# Designing a minibinder against MTERF6

The target is transcription termination factor MTERF6, chloroplastic/mitochondrial-like, from Solanaceae.

Target sequence: MLVRISKFRHIGKNAYLFSSVGFSTDEAISTTTKNPFLSDYLIKSLGFSRDEANSATAKLSSVKPPKNPDLVIKFFEEIGLGRTEIKKLVSITPQLLFSDLNRTLKPKLQWLLEFGLSGSDLVNLFRWDARALFRGVDSHFRPNLEYLRKLFSSEECLVKAIKKSPWLLAPNGPKQINPKILLLQKFGFSKPKIEKLLIQKPLVVLQKTGWLEEKLHRVEKDLQISPKSGMFFYGVIALVSVSKSTVKKKMGIFRSCGWCDLDIMTVFRKQPLCLVMSEAKIQRALDFFMRELGYKPEHLVCNPAVLMLSLDKRVIPRNVVLKVLEENKLNQKVSFLKALRISERMFRSIFVLPYKDEVPNLYESYMTCVRR

Starting binder: MLYSVDELIDMLKAAVDSGSEAAVNDFFEMAAKNWDDYDMDDLQEFLKQMAEKFPGYPGRFIDVLFKENDE

In silico complex, binder last:
């Protein structure tokens, strides 16, 4: 790892000979203008700087002017792109100015718009994969969308997912995404859970199949959560979300608070989403429950979900209420941890509203804490 | 050892600035091999910054991620 990265650093440090950005093919980037007519056009029509125009034209092998650049730009304006977006798109792929607007470009983009993408969604698609301009409707987009449609509950859900994650349209879905879907199904994922995973963590299917398989096996092996368990989905979310290094760091926080590894792993087995909590949140929760309230690991391991609750909006305000009731000899026989697990509506009806007249300012004090 | 998102973006910039397509591909191979060392939120931020600063590039990187065992 380090040797390869050092190699890149050395290469990168010593190789400045250019004025262009990012789209490069096999050709070396040049500081000289290859296509002065187009360079002048980009400056005058799209507001390129001289350096930007030189960079864009360096990406082209042709010295000829494009036939219909004004028509292409006008079309992009018609589908809702602003001048800044058009400038960026042309910078990404200057070849689009040479496109046959009526025969190839317009039918393709209109088809995507009819699917439900906006002009800004199209720019975002190309920002993720400039090669999208050269993919065919019937050879790529239609088969991929037909495949993805099978994974979502509705056309609206599919359109929203693609707007959020345009990279879902980049790969050959049947060939490159489907193996991950089949793997998830093998481990018992239902269609709704697969849809939920694609919405929450789309990168999971944009990875090597072996990577996902290793994560799935680790949920069973390391977290000891069966695929038949209702927690399996959340175990998968946890292990795809955080690296092994991050797991180690989070375990270290529990250890520094006196936890043995067996109890830490019980927390993650019972509530794997604790792994997704930030290090700061874990520390604050453990400090409050253990240092301020005196709980031991054995108390917390029984219901580790309390560690995930909002300290400022739930844990602390409810603790204050129960302490005030205890000080006024009005406390009920309900443990604090149990009182944390009920809804806000239930908590108010049991612990706050009945004592509004007996304990001055309890209601106002509590509502101020919860509201802020 | 483990590079921040900003450092990864700087390394990609250096590879792009070199004008060498091989340097860009070598960077993608390195990043793809180390992908498992990162939290998903960091990887998403890396892809987002790549899309903003090197528009069109994320799809090429995703191809490298698929390449290891699906070819």
């Amino acid at each position: 790892m380090l040797v390869r990265i050092s190699k890149f650093r050395h290469i990168g440090k010593n190789a400045y000979l250019f004025s262009s950005v990012g789209f490069s093919t096999d050709e070396a980037i040049s500081t000289t203008t290859k296509n002065p007519f187009l360079s002048d056009y980009l400056i005058k029509s799209l507001g390129f700087s001289r350096d930007e125009a030189n960079s864009a034209t360096a990406k082209l092998s042709s010295v000829k002017p494009p036939k219909n650049p004004d028509l292409v730009i006008k079309f992009f304006e018609e589908i809702g792109l602003g001048r800044t977006e058009i400038k960026k798109l042309v910078s990404i792929t200057p070849q689009l100015l040479f496109s046959d607007l009526n025969r190839t470009l317009k039918p393709k983009l209109q088809w995507l718009l009819e699917f439900g993408l906006s002009g800004s969604d199209l720019v975002n698609l190309f920002r993720w994969d400039a090669r999208a301009l050269f993919r065919g409707v019937d050879s790529h987009f239609r088969p991929n969308l037909e495949y993805l449609r099978k994974l979502f509950s509705s056309e609206e859900c599919l359109v929203k997912a693609i707007k959020k994650s345009p990279w879902l349209l980049a790969p050959n879905g049947p060939k490159q995404i489907n193996p991950k879907i089949l793997l998830l199904q093998k481990f018992g994922f239902s269609k709704p859970k697969i849809e939920k995973l694609l919405i929450q963590k789309p990168l999971v299917v944009l990875q090597k199949t072996g990577w996902l398989e290793e994560k799935l096996h680790r949920v069973e092996k390391d977290l000891q959560i069966s695929p038949k368990s209702g927690m399996f989905f959340y175990g998968v979310i946890a292990l795809v979300s955080v690296s092994k290094s991050t797991v180690k760091k989070k375990m270290g926080i529990f250890r520094s608070c006196g936890w043995c590894d067996l109890d830490i792993m019980t927390v993650f087995r019972k509530q794997p989403l604790c792994l997704v909590m930030s290090e700061a949140k874990i520390q604050r929760a453990l400090d409050f429950f253990m240092r301020e309230l005196g709980y031991k690991p054995e108390h917390l391991v029984c219901n580790p979900a309390v560690l995930m609750l909002s300290l400022d909006k739930r844990v602390i305000p409810r603790n204050v209420v129960l302490k005030v009731l205890e000080e006024n000899k009005l406390n009920q026989k309900v443990s604090f941890l149990k009182a944390l697990r009920i809804s806000e509506r239930m908590f108010r009806s049991i612990f706050v509203l009945p004592y509004k007249d007996e304990v001055p300012n309890l209601y106002e004090s509590y509502m101020t804490c919860v509201r802020r | 050892m483990l590079y921040s998102v900003d450092e990864l973006i700087d390394m990609l910039k250096a590879a792009v600035d070199s004008g060498s397509e091989a340097a860009v591909n070598d960077f993608f191979e390195m990043a793809a091999k180390n992908w498992d060392d990162y939290d998903m939120d960091d990887l998403q931020e890396f892809l987002k910054q790549m899309a903003e600063k090197f528009p069109g590039y994320p799809g090429r990187f995703i191809d490298v991620l698929f390449k290891e065992n699906d070819e």

All structures and effects described here come from computational prediction, and none has been measured.

## Round 1: D39Q

D39Q ranks worse than the starting design, which remains the reference. In this binder loop, aspartate hydrogen-bonds to the target's T246 and to both the backbone and side chain of S243. Glutamine loses the bond to the S243 side chain, and as the pose shifts, binder D36 loses its salt bridge to target K215. The shorter, charged side chain probably fits these hydroxyls better.

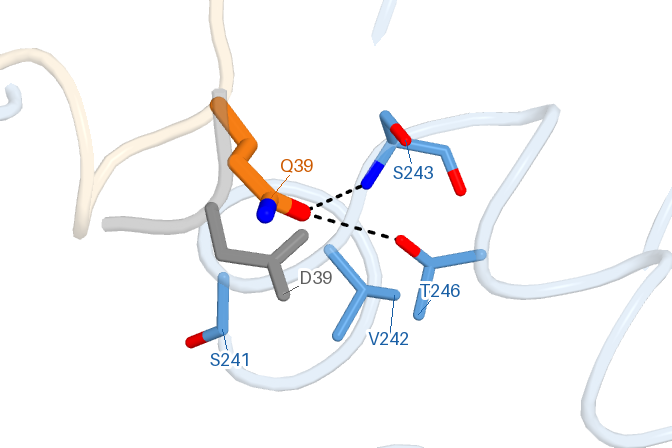
D39Q beside target S241, V242, S243 and T246, with the old side chain gray, the new one orange and target residues blue. The close-ups each come from a single predicted structure, whose polar contacts are dashed; the description keeps to bonds found in a majority of the models.

## Round 2: V16M

V16M leaves the ranking essentially unchanged and is not kept. Neither side chain at this helix 1 position makes steady contact with the target. A shift in pose brings binder P55 against target K88 and L89, with no evident benefit.

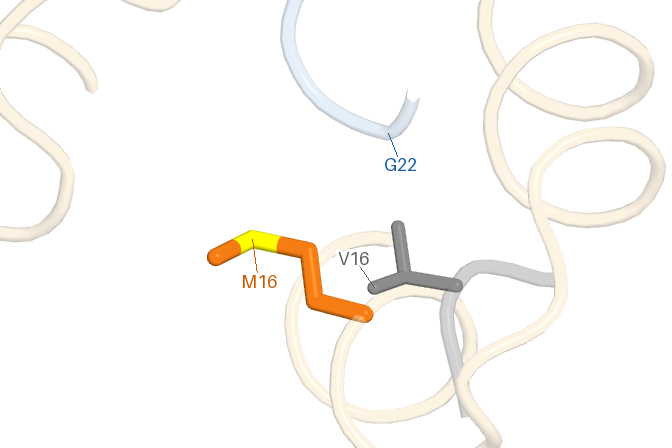
V16M, shown with target G22.

## Round 3: D41S, Q44E, I62V

Together, D41S, Q44E and I62V are predicted to stabilize the complex, and this design becomes the reference. In binder helix 3, position 41 only grazes the target before and after, while E44 sits more loosely against target L203 than glutamine did. In helix 4, position 62 trades target L206 for W167, keeping a hydrophobic partner. The pose also moves, and no single substitution can be credited.

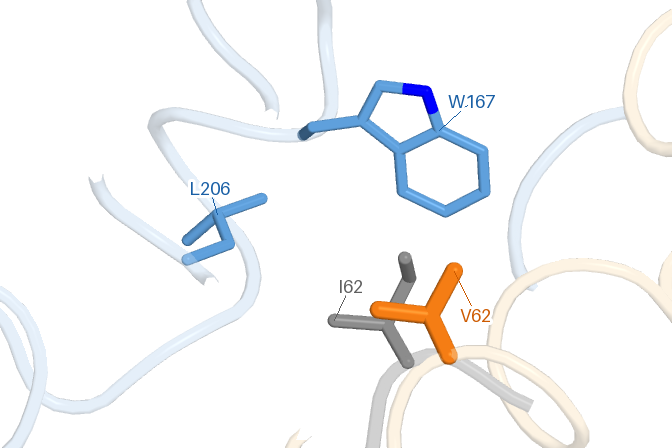
I62V with target W167 and L206.

## Round 4: L47D, P55Q, E68L

The calculation strongly disfavors L47D, P55Q and E68L as a set, so they are dropped. Binder L47, in helix 3, lies against target W128, W167 and L203, whereas aspartate only brushes L203. Loop residue Q55 keeps target I92 but loses R127. In helix 4, L68 gives up glutamate's salt bridge to target K180 and hydrogen bonds to T209. Placing a charge at a hydrophobic patch is a plausible cause, though its effect is not isolated.

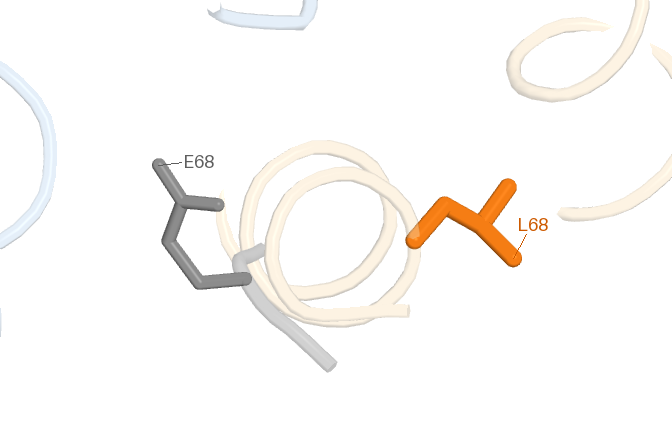
E68L, with the old binder laid onto the new pose and no target residue near enough to draw.

## Round 5: P58L

P58L ranks far worse and is discarded. Early in binder helix 4, proline rests against target W128 and W167, but leucine reaches only W128. The pose shifts, and the preceding binder loop loses contacts with target R127, including a backbone hydrogen bond from G56. Proline's compact, rigid ring may both fit the tryptophans and hold that loop in place.

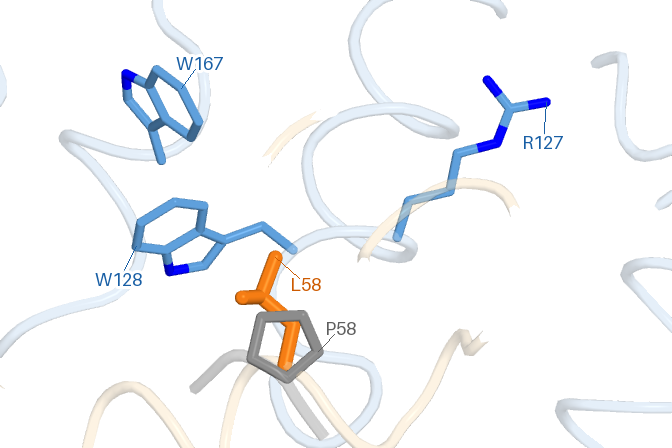
P58L with target R127, W128 and W167.

## Round 6: E68H

E68H is computed to be favorable and joins the reference. Histidine gives up glutamate's bonds to target K180 and T209 and only skims K208, so the local contacts don't explain the gain. It may come from the altered pose, in which binder M40 gains target K201 and V240, and binder D36 meets target W211. Losing those same glutamate bonds is therefore not enough to account for round 4.

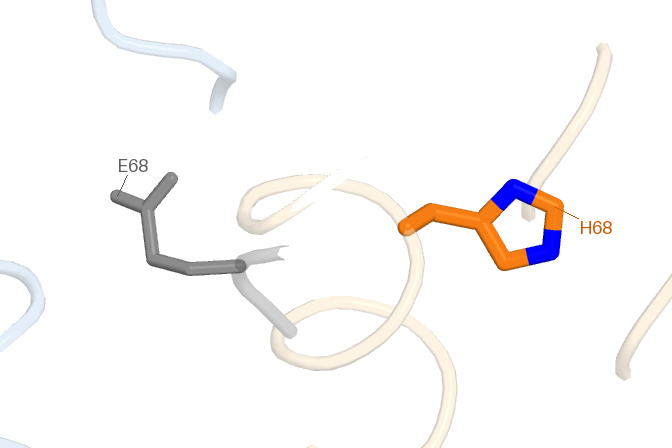
E68H, with the old binder superposed on the new pose and no target residue within drawing range.

## Round 7: L43A, P58L, L65G

Combining L43A, P58L and L65G is expected to hurt badly, and the reference stands. In the reference, binder L43 in helix 3 lightly touches target L203 and Q207, while P58 and L65 in helix 4 meet target W128 and L206. The variant cannot be placed reliably, so its contacts are unknown. P58L was already costly alone, and the other substitutions remove hydrophobic surface, with glycine possibly loosening the helix too.

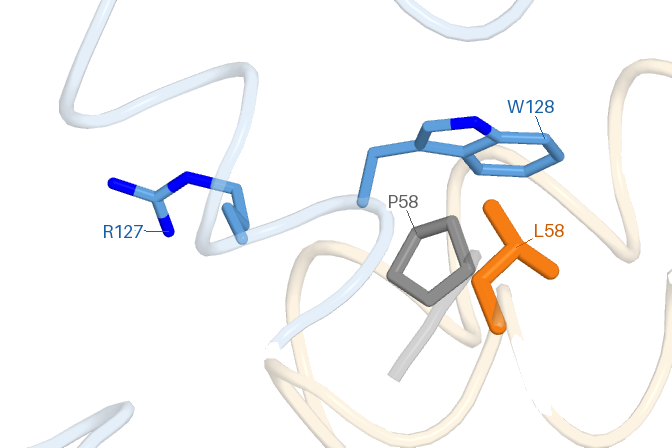
P58L near target R127 and W128.

## Round 8: E21V, L43F, L47R

The design with E21V, L43F and L47R ranks much worse and is set aside. Binder E21, in helix 2, has no lasting target contact, L43 is marginal, and L47 leans on target W128. Again the prediction settles on no dependable arrangement. As in round 4, a charged residue replaces L47, which suggests a need for hydrophobicity there, but the accompanying substitutions prevent a firm conclusion.

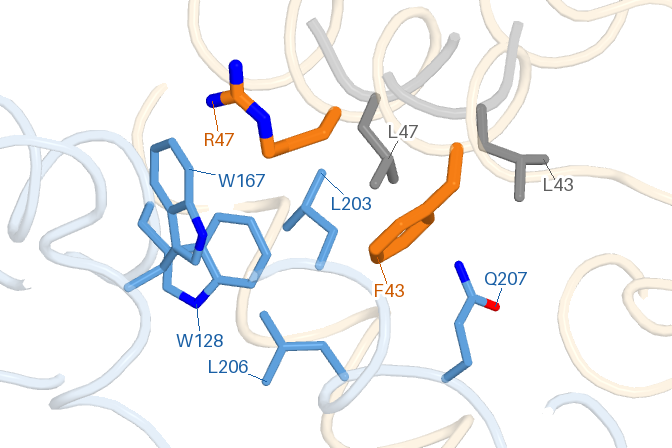
L47R and L43F with target W128, W167, L203, L206 and Q207.

## Round 9: E44Y, P58I, V62S

E44Y, P58I and V62S are together predicted to destabilize the complex severely, and none is retained. Binder position 44 moves from target L203 to W167, and I58 still touches target W128. Valine at 62 contacts target W128 and L206, while the small, polar serine holds neither. Binder N69 also loses hydrogen bonds to target Q176 and L206. Both the lost hydrophobic contact and the missing proline could contribute.

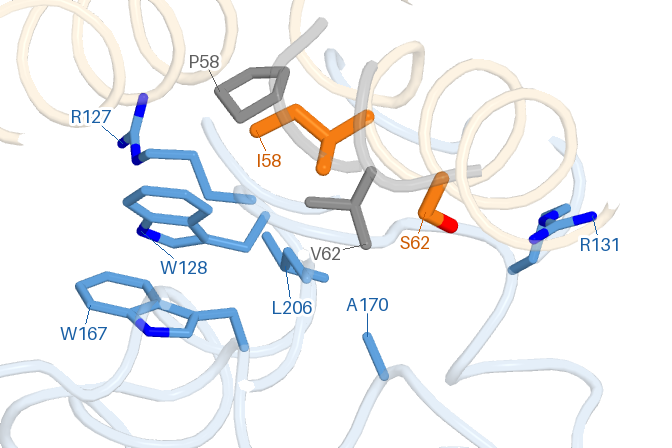
V62S and P58I with target R127, W128, R131, W167, A170 and L206.

## Round 10: D36G

D36G is favored by the calculation and is carried forward. In binder helix 2, aspartate lies against target W211, whereas glycine hydrogen-bonds to it through the backbone. Neighboring binder W35 gains contact with target L206, although binder N69 loses its bond to that residue's backbone. Removing the side chain may let the main chain approach W211 more comfortably.

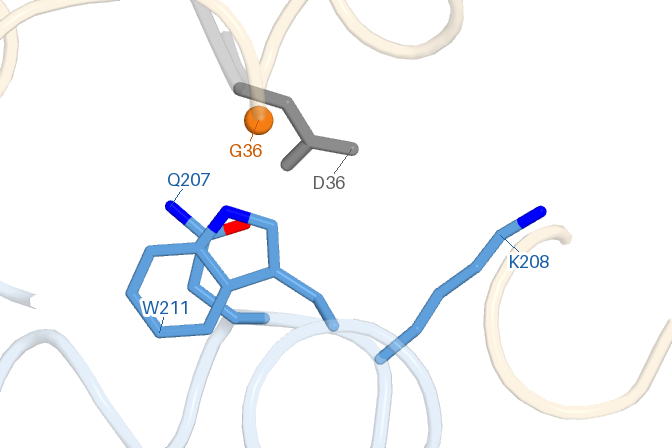
D36G beside target Q207, K208 and W211.

## Round 11: L43R

L43R ranks worse, so leucine stays. Leucine only brushes target L203 and Q207, while arginine reaches the backbone of target V240 with a hydrogen bond. Meanwhile, binder W35 loses target L206. The new bond apparently cannot offset that loss, or the cost of putting a charge in largely nonpolar surroundings.

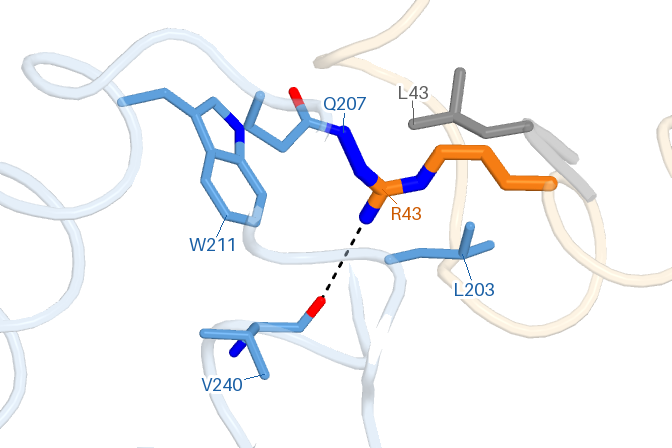
L43R with target L203, Q207, W211 and V240.

## Round 12: E71Q

E71Q makes no appreciable difference to the ranking and is not adopted. The binder's last residue has no steady target contact in either form, so its charge probably matters little.

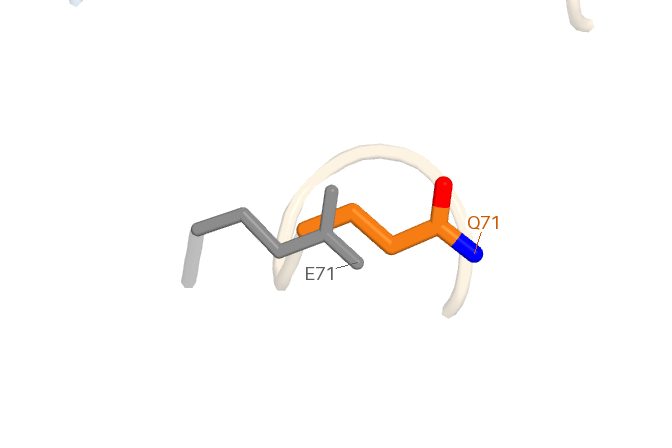
E71Q, with no target residue close enough to show.

## Round 13: A14E, Y38L, F66L

A14E, Y38L and F66L are computed to be highly unfavorable together and are left out. Binder position 14, in helix 1, stays off the interface, and loop position 38 only grazes target S243 either way. In helix 4, L66 keeps target Q176 and L206 but loses phenylalanine's contact with A170. The binder contacts gained in round 10 also disappear. Losing the aromatic ring may matter, but so might changes to the binder's own fold.

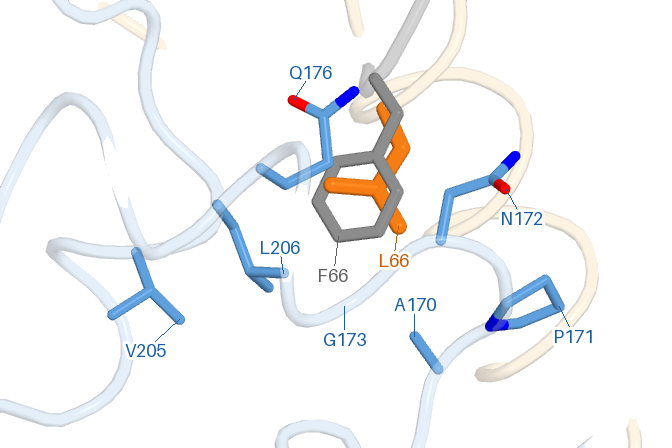
F66L with target A170, P171, N172, G173, Q176, V205 and L206.

## What the predictions favor

The best design comes from round 10 and carries D36G, D41S, Q44E, I62V and E68H. It ranks far better than the start, with a confidently predicted interface.

Final binder: MLYSVDELIDMLKAAVDSGSEAAVNDFFEMAAKNWGDYDMSDLEEFLKQMAEKFPGYPGRFVDVLFKHNDE

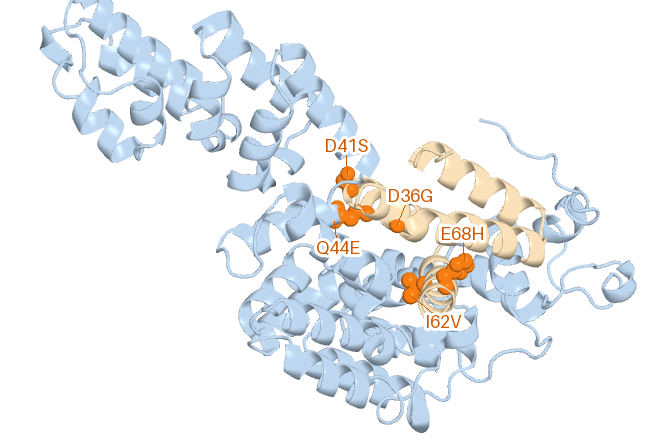
The final complex, with the target pale blue, the binder pale orange and side chains that differ from the start as orange spheres.

The predictions favor hydrophobic coverage of the target's W128, L203 and L206. Binder L47 and P58 meet W128, binder M40 meets L203, and binder W35, V62, L65 and F66 gather around L206. Proline at 58 has the clearest support, since replacing it alone carries a large predicted cost.

Polar contacts frame this surface. Single substitutions favor a short aspartate at binder 39 for target S243 and T246, glycine at 36 beside target W211, and histidine over glutamate at 68. Binder G56 and G59 bond to the backbone of target R127 and W128, and binder D63 and D70 form salt bridges with target R131 and K175, though these binder positions were never varied.

The calculations argue against glutamine at binder 39, arginine at 43 and leucine at 58. More tentatively, because the evidence comes from combined substitutions, they disfavor charge at 47, serine at 62, glycine at 65 and leucine at 66.